Editing a nanobody against a Sutterella HicB antitoxin

The target is the HicB domain antitoxin of a Sutterella toxin-antitoxin system, possibly a single domain of the protein.

Target sequence: MFAYRVGFPGWKIAARLGLPLKIRVFVVYDEESKMLVAECNDFQPYLGIVTEGETFEELQKKVEECCELAMEEAFKTATINQSIRPNMTLVAALP

Starting nanobody, numbered sequentially along the chain: EVQLVESGGGVVQPGGSLRLSCVASRITDDLSQMAWYRQTPGNQRDWLATIPRSGRTNYADSVKGRFTVSRDNAKNTVYLQMNSLRPEDTALYYCRDFYHGYWGQGTLVTVSS

Backbone model:
């Protein structure tokens, strides 16, 4: 299924035209906190996403909430109704 | 209801440092995400950094390496350590409860010789 990458040139135009959007989310397990930590930089400079959850389900919900806020920042409105399809990638490295 | 109060702003020379504080009346422990923003006159607020409870911070490129965000959950406080300050860092600095969208009142930082 085609989806336009957030952060590619013209992604805001693609969103306004109603194309589905996709993001890259990198997930690591943090041994100290016992949490899964997700990071997405595709929305920069509007918002850098970093969030955490105990399960992948909780994490995905929080990532989706962060995406709603990032879209609001990027378009300066809460009325953009877009479908975002995260491409979740687990990365086993810790700092 | 969460109330956020920023402090620590002031006047500093270029190359100087300041540490801002943001005190919250209530932070939910494991689900609380905080962010720092700044605003110059006539412009929209710029995102600077996001810090979840774990402390793994995401920084805007414009401040990476110069600004550090930390938190003290026992004091319900988030800090912004600003080093190597430049005149373009002059702005009103805000903290934000990322999850609930609450904003602080802001603290003014002026970098001038």
């Amino acid at each position: 299924m085609f989806a336009y990458r957030v952060g590619f040139p013209g992604w805001k135009i693609a969103a306004r035209l109603g194309l589905p959007l996709k993001i890259r989310v990198f997930v690591v397990y943090d041994e100290e906190s016992k949490m899964l930590v997700a990071e997405c930089n595709d929305f920069q400079p509007y918002l850098g996403i970093v969030t955490e959850g105990e399960t992948f389900e909780e994490l995905q919900k929080k990532v989706e909430e962060c995406c709603e806020l990032a879209m609001e920042e990027a378009f300066k409105t809460a009325t953009i109704n877009q479908s975002i399809r995260p491409n979740m990638t687990l990365v086993a490295a810790l700092p | 209801e969460v109330q956020l109060v920023e402090s620590g702003g002031g006047v500093v020379q270029p190359g100087g440092s300041l540490r801002l504080s943001c005190v919250a009346s209530r932070i939910t422990d494991d689900l609380s995400q905080m962010a720092w923003y700044r605003q110059t006159p006539g412009n929209q607020r710029d995102w600077l950094a996001t810090i979840p409870r774990s402390g793994r911070t995401n920084y805007a490129d414009s401040v990476k390496g110069r600004f550090t965000v930390s938190r003290d959950n026992a004091k319900n406080t988030v800090y912004l350590q600003m080093n190597s300050l430049r005149p373009e860092d002059t702005a009103l600095y805000y903290c934000r409860d990322f999850y609930h969208g609450y904003w602080g009142q802001g603290t003014l930082v002026t970098v001038s010789s």

All structures and binding changes described here are computational predictions, not experimental observations.

1. What does changing proline 52 to tyrosine in the binder's CDR2 do? Prediction: The edit is expected to reduce affinity sharply and is discarded. Pro52 rests against target Val50, whereas with tyrosine the nanobody cannot be placed reliably on the target. The large ring probably lacks room here.

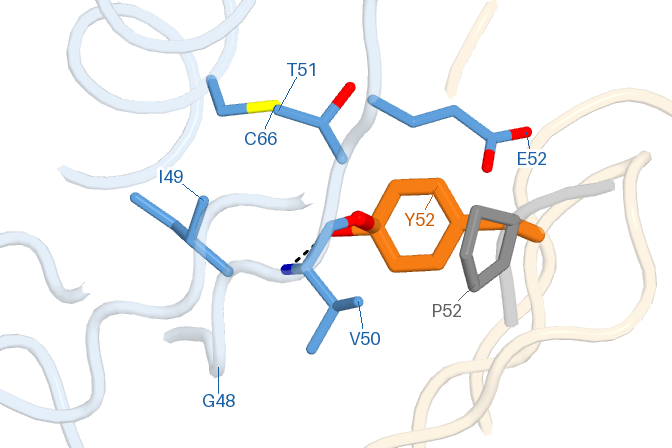
Proline 52 to tyrosine near target Val50, Thr51 and Glu52, with the old side chain gray, the new one orange and target residues blue. Only one of the repeated predictions is pictured each time, with dashes for its possible hydrogen bonds; some don't hold up in repeat predictions, and the text doesn't count them.

2. How does tyrosine 99 to histidine, in CDR3, affect binding? Prediction: It is predicted to strengthen binding, and this design becomes the parent sequence. Tyr99 only grazes target Glu65, and His99 holds no stable contact, so the site itself does not explain the gain. Elsewhere, binder Arg96 gains a salt bridge to target Glu72, while binder Asn58 loses its hydrogen bond to target Gln44.

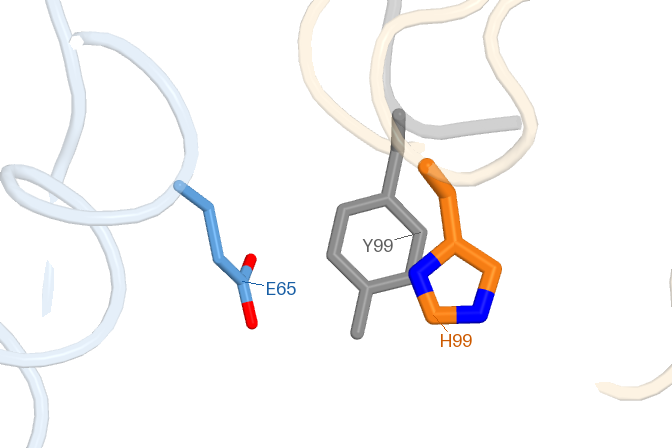
Tyrosine 99 to histidine, beside target Glu65.

3. What follows from threonine 50 to arginine in CDR2? Prediction: Predicted affinity is far lower, so threonine stays. Binder Thr50 hydrogen-bonds to the backbone of target Gly48 and lies against target Val50. Arginine yields no dependable model of the complex, suggesting that a long, charged side chain cannot fit so close to the target's strand.

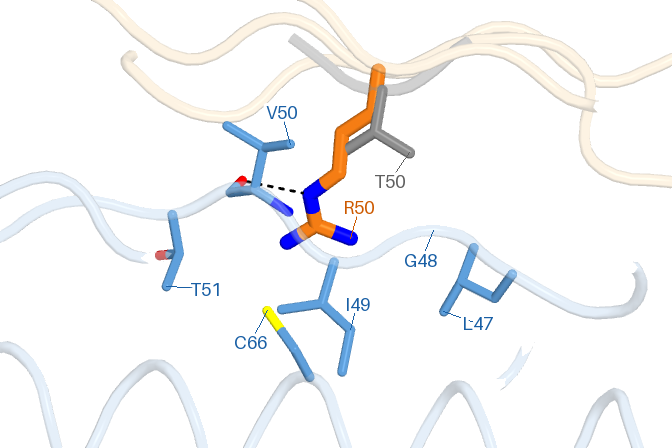
Threonine 50 to arginine, with target Gly48, Ile49 and Val50.

4. Does isoleucine 51 to leucine, also in CDR2, matter? Prediction: The edit is predicted to impair binding and is dropped. Ile51 hardly reaches target Val50, yet the leucine variant's placement is uncertain. Such slight contact does not account for the loss; isoleucine may instead support the loop's shape.

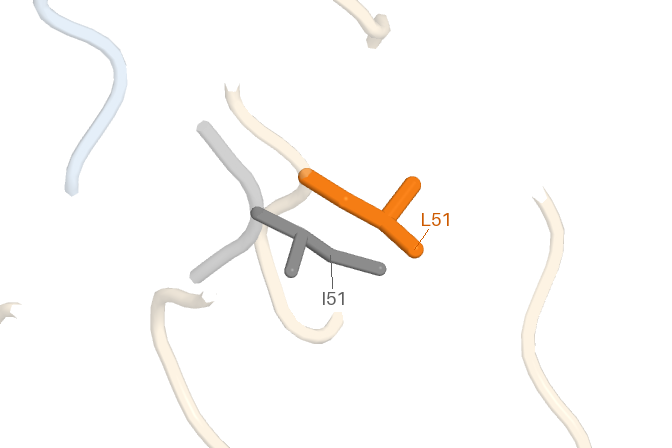
Isoleucine 51 to leucine, with no target residue near enough to draw.

5. What is the effect of serine 54 to arginine in CDR2? Prediction: Binding is predicted to weaken, and the parent sequence stands. Ser54 hydrogen-bonds to target Glu52 through both backbone and side chain. Arg54 gives up these bonds and leans on target Ser33 without pairing with the glutamate. Binder Pro52 also loses touch with target Glu52, and binder Arg96 with target Glu73. A long side chain seems to unsettle this turn.

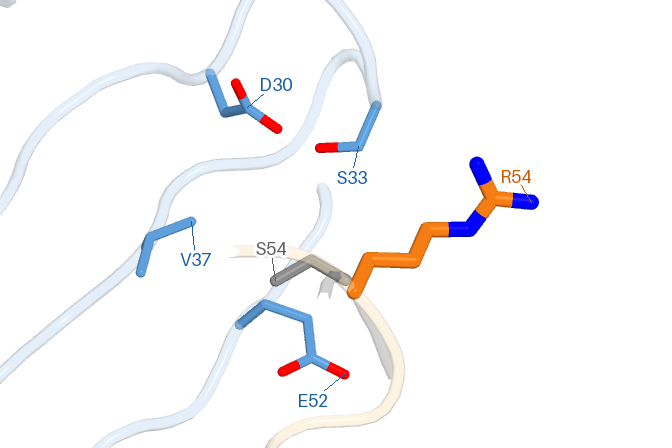
Serine 54 to arginine, among target Asp30, Ser33, Val37 and Glu52.

6. What happens when threonine 50 to leucine is paired with asparagine 58 to tyrosine, both in CDR2? Prediction: Together they are expected to reduce affinity greatly, and neither is kept. In the parent sequence, Thr50 bonds to the backbone of target Gly48, while Asn58 hydrogen-bonds to target Asn41 and the Ile49 backbone and contacts Glu39, Gly48 and Val50. The variant has no trustworthy binding geometry. Replacing small polar groups with bulkier ones plausibly disrupts this network, though neither edit can be blamed individually.

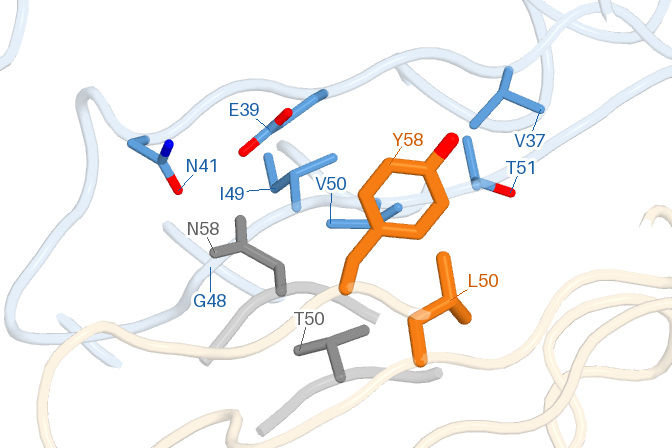
Threonine 50 to leucine and asparagine 58 to tyrosine, near target Asn41, Gly48, Ile49 and Val50.

7. How does glutamine 33 to leucine in CDR1 fare? Prediction: Predicted affinity is lower, so the edit is set aside. Gln33 both touches and hydrogen-bonds to target Thr51; leucine keeps only the touch. Binder Asn58 regains its bond to target Gln44, but salt bridges from binder Arg45 to target Glu73 and binder Arg96 to target Glu72 disappear. The position appears to prefer a side chain capable of hydrogen bonding.

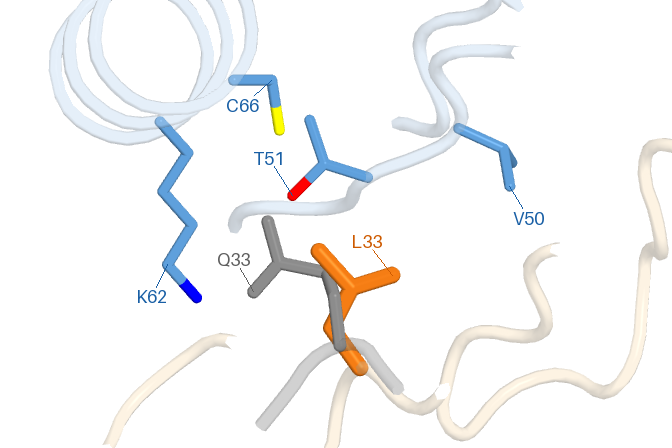
Glutamine 33 to leucine, near target Val50, Thr51 and Lys62.

8. What does proline 52 to phenylalanine do in CDR2? Prediction: It is predicted to weaken binding severely, and proline remains. Pro52 sits against target Val50 and Glu52, while phenylalanine leaves the binding arrangement unresolved. Since tyrosine behaves alike, the likely problem is aromatic bulk rather than tyrosine's hydroxyl.

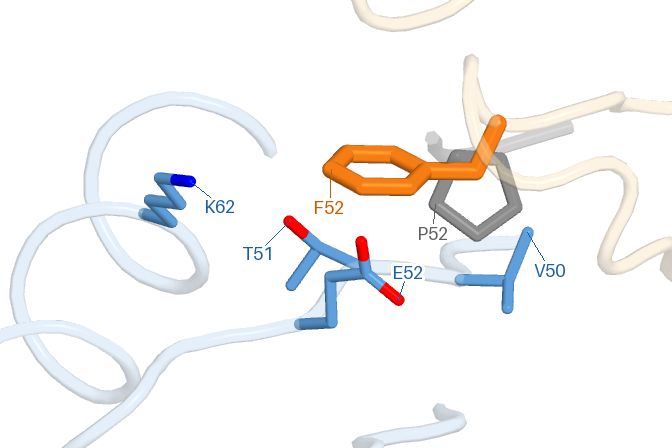
Proline 52 to phenylalanine, beside target Val50, Thr51 and Glu52.

9. What about glutamine 33 to serine in CDR1? Prediction: Predicted affinity is essentially unchanged, and the parent sequence is retained. Serine trades glutamine's contacts with target Thr51 for a hydrogen bond to the target Val50 backbone. Binder His99 gains a bond to target Glu65, while CDR2 loses some contact with target Ile49, Val50 and Glu52. Set beside leucine, this suggests that polarity matters more than length here.

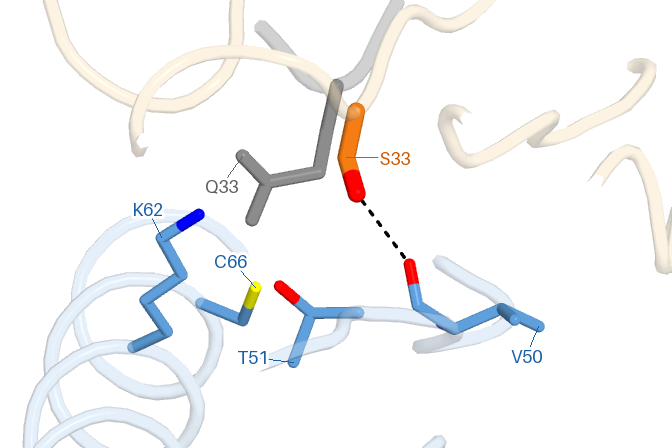
Glutamine 33 to serine, with target Val50, Thr51 and Lys62.

10. How does binding respond to phenylalanine 98 to leucine in CDR3? Prediction: The edit is expected to enhance affinity and is carried forward. Phe98 nestles against target Leu47, Cys66 and Leu69; Leu98 keeps the leucines but no longer reaches Cys66. Binder Trp47 gains a backbone-to-backbone hydrogen bond with target Pro45, while binder Asn58 loses its bond to the target Ile49 backbone. A smaller hydrophobic side chain may let the neighboring framework settle closer.

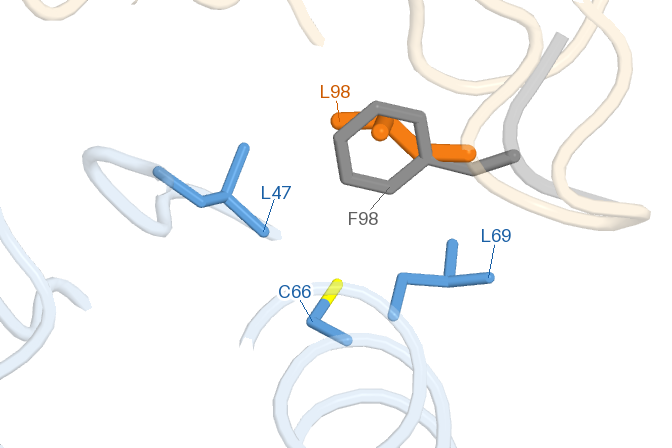
Phenylalanine 98 to leucine, against target Leu47, Cys66 and Leu69.

11. What results from threonine 50 to histidine in CDR2? Prediction: Binding is predicted to be much weaker, and the edit is rejected. Threonine's bond to the target Gly48 backbone and its contact with target Val50 give way to a complex that cannot be modelled with confidence. Histidine can form hydrogen bonds, so polarity alone seems insufficient: every replacement tried here is larger than threonine.

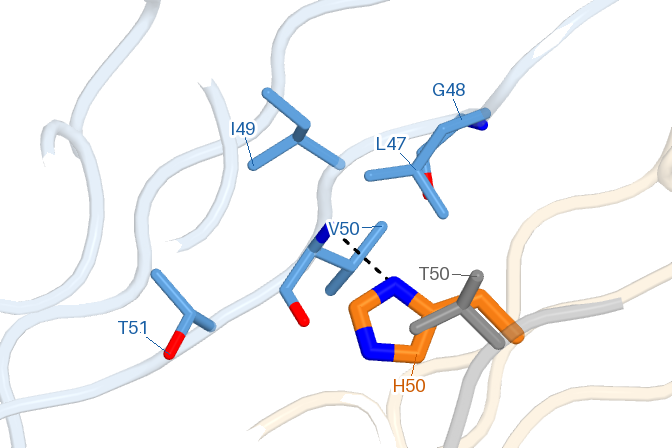
Threonine 50 to histidine, near target Gly48, Ile49 and Val50.

12. Does aspartate 97 to asparagine in CDR3 make a difference? Prediction: Affinity is expected to stay about the same, and aspartate is kept. Asp97 merely brushes target Leu69, and Asn97 has no lasting contact. The charge at this position apparently matters little to the interface.

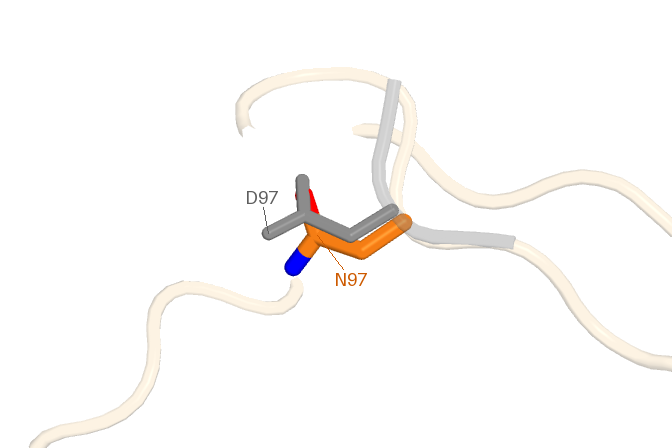
Aspartate 97 to asparagine, with no target residue within drawing range.

13. What comes of combining serine 32 to glutamate in CDR1 with arginine 56 to tyrosine in CDR2? Prediction: The pair is predicted to improve binding, and both edits enter the parent sequence. Ser32 has no consistent partner, whereas Glu32 forms a salt bridge with target Lys62. Arg56 only skims target Val28, Val37 and Val50, while Tyr56 lies against Val37, Val50 and Leu94. Opposite charges and a ring on a hydrophobic patch are both sensible matches, but their contributions cannot be separated.

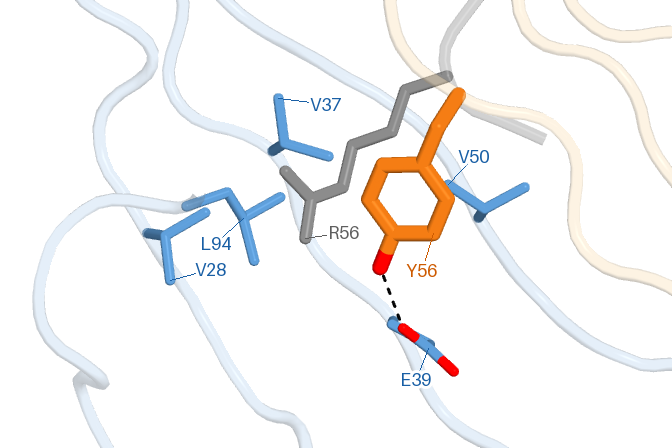
Arginine 56 to tyrosine, among target Val28, Val37, Val50 and Leu94.

14. What happens on reverting histidine 99 to tyrosine in CDR3? Prediction: The reversal is expected to reduce affinity, so histidine stays. His99 now hydrogen-bonds to target Glu65, while tyrosine finds no steady partner. Binder Glu32 and Arg96 lose their salt bridges to target Lys62 and Glu72, although binder Gln33 and Asn58 gain bonds to the target's backbone. In both comparisons histidine accompanies the Glu72 bridge, so its benefit may be partly indirect.

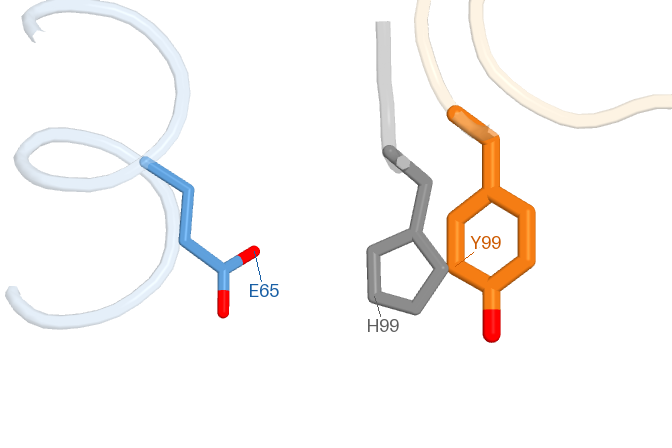
Histidine 99 to tyrosine, next to target Glu65.

15. What is the effect of proline 52 to threonine in CDR2? Prediction: Predicted affinity is higher, and the variant becomes the parent sequence. Pro52 touches just target Val50; Thr52 contacts target Val50, Thr51 and Glu52 and hydrogen-bonds to that glutamate. Binder Tyr56 gains hydrogen bonds to target Asp30 and Ser33, though binder Arg53 loses its backbone bond to Glu52. Threonine seems compact enough to fit where aromatic rings do not, while supplying a hydroxyl.

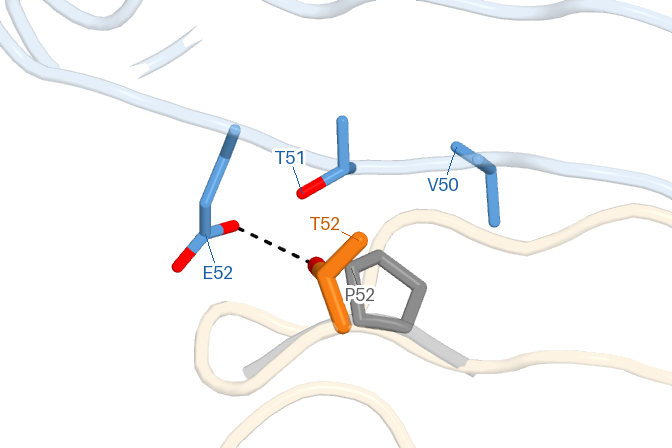
Proline 52 to threonine, alongside target Val50, Thr51 and Glu52.

16. How does serine 54 to glycine in CDR2 compare? Prediction: Little change in affinity is expected, and serine is retained. Glycine loses the side-chain hydrogen bond to target Glu52 but preserves the backbone one. Since arginine loses both and fares worse, the backbone bond looks the more important.

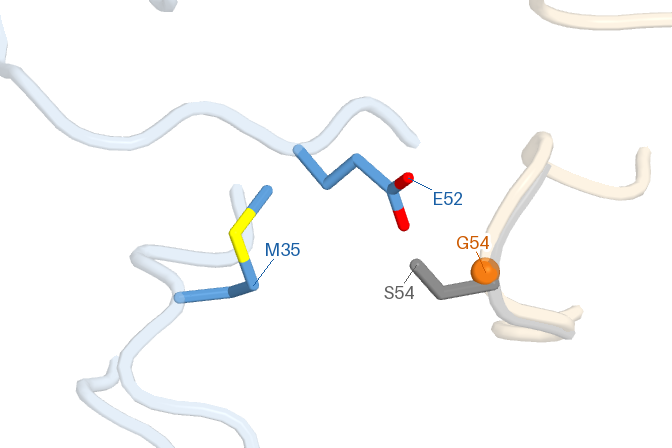
Serine 54 to glycine, near target Met35 and Glu52.

17. What do threonine 52 to asparagine in CDR2 and glycine 101 to tyrosine in CDR3 do together? Prediction: They are predicted to impair binding, and neither is adopted. Asn52 still touches target Val50 and Glu52 but loses Thr51 and the hydrogen bond to Glu52. Gly101 scarcely meets target Leu69, whereas Tyr101 rests on it and hydrogen-bonds to target Glu72. Binder Gln33, Arg53 and Asn58 gain hydrogen bonds, but framework Tyr37, Gln44 and Trp47 lose theirs to the target's backbone. The losses may outweigh the gains, with either edit potentially responsible.

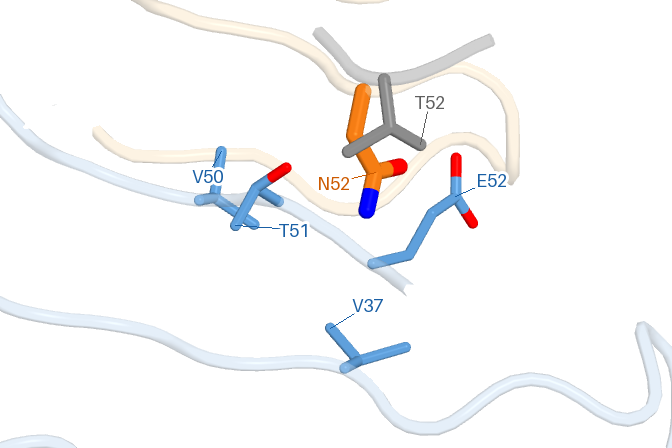
Threonine 52 to asparagine, with target Val37, Val50, Thr51 and Glu52.

The best design overall is the one from trial 15, carrying Glu32, Thr52, Tyr56, Leu98 and His99. Its predicted affinity is far higher than that of the starting nanobody, and its interface is modelled with confidence.

Final sequence: EVQLVESGGGVVQPGGSLRLSCVASRITDDLEQMAWYRQTPGNQRDWLATITRSGYTNYADSVKGRFTVSRDNAKNTVYLQMNSLRPEDTALYYCRDLHHGYWGQGTLVTVSS

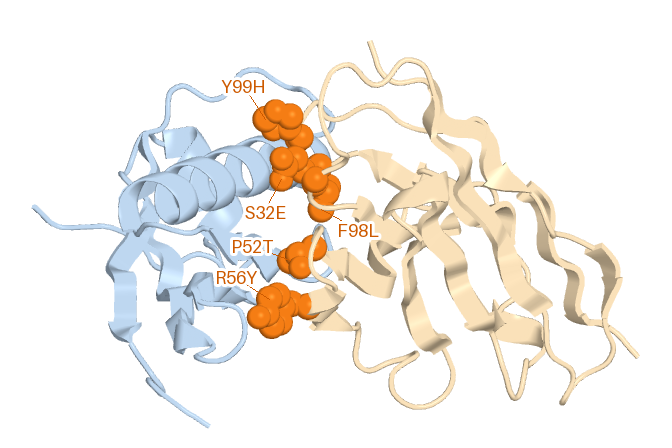
The final complex, with the target pale blue, the binder pale orange and side chains that differ from the start as orange spheres.

The predictions favor a binder that lays compact, polar CDR2 side chains along the target from Gly48 to Glu52: threonine at 50 and 52, serine or glycine at 54, and the original Asn58, with Ile51 preserved. Binder position 33 suits a hydrogen-bonding residue such as glutamine or serine. Tyr56 against target Val37 and Glu32 opposite target Lys62 are favored as a pair.

In CDR3, the predictions favor leucine at 98 against target Leu47 and Leu69, and histidine at 99 near target Glu65. Binder Arg96 and Arg45 complement the acidic Glu72 and Glu73 region of the target, while framework Tyr37, Gln44 and Trp47 bond to its backbone, though none of these is edited. The changes to avoid are larger side chains at binder position 50, aromatic rings at 52, arginine at 54, leucine at 33 or 51, and tyrosine at 99.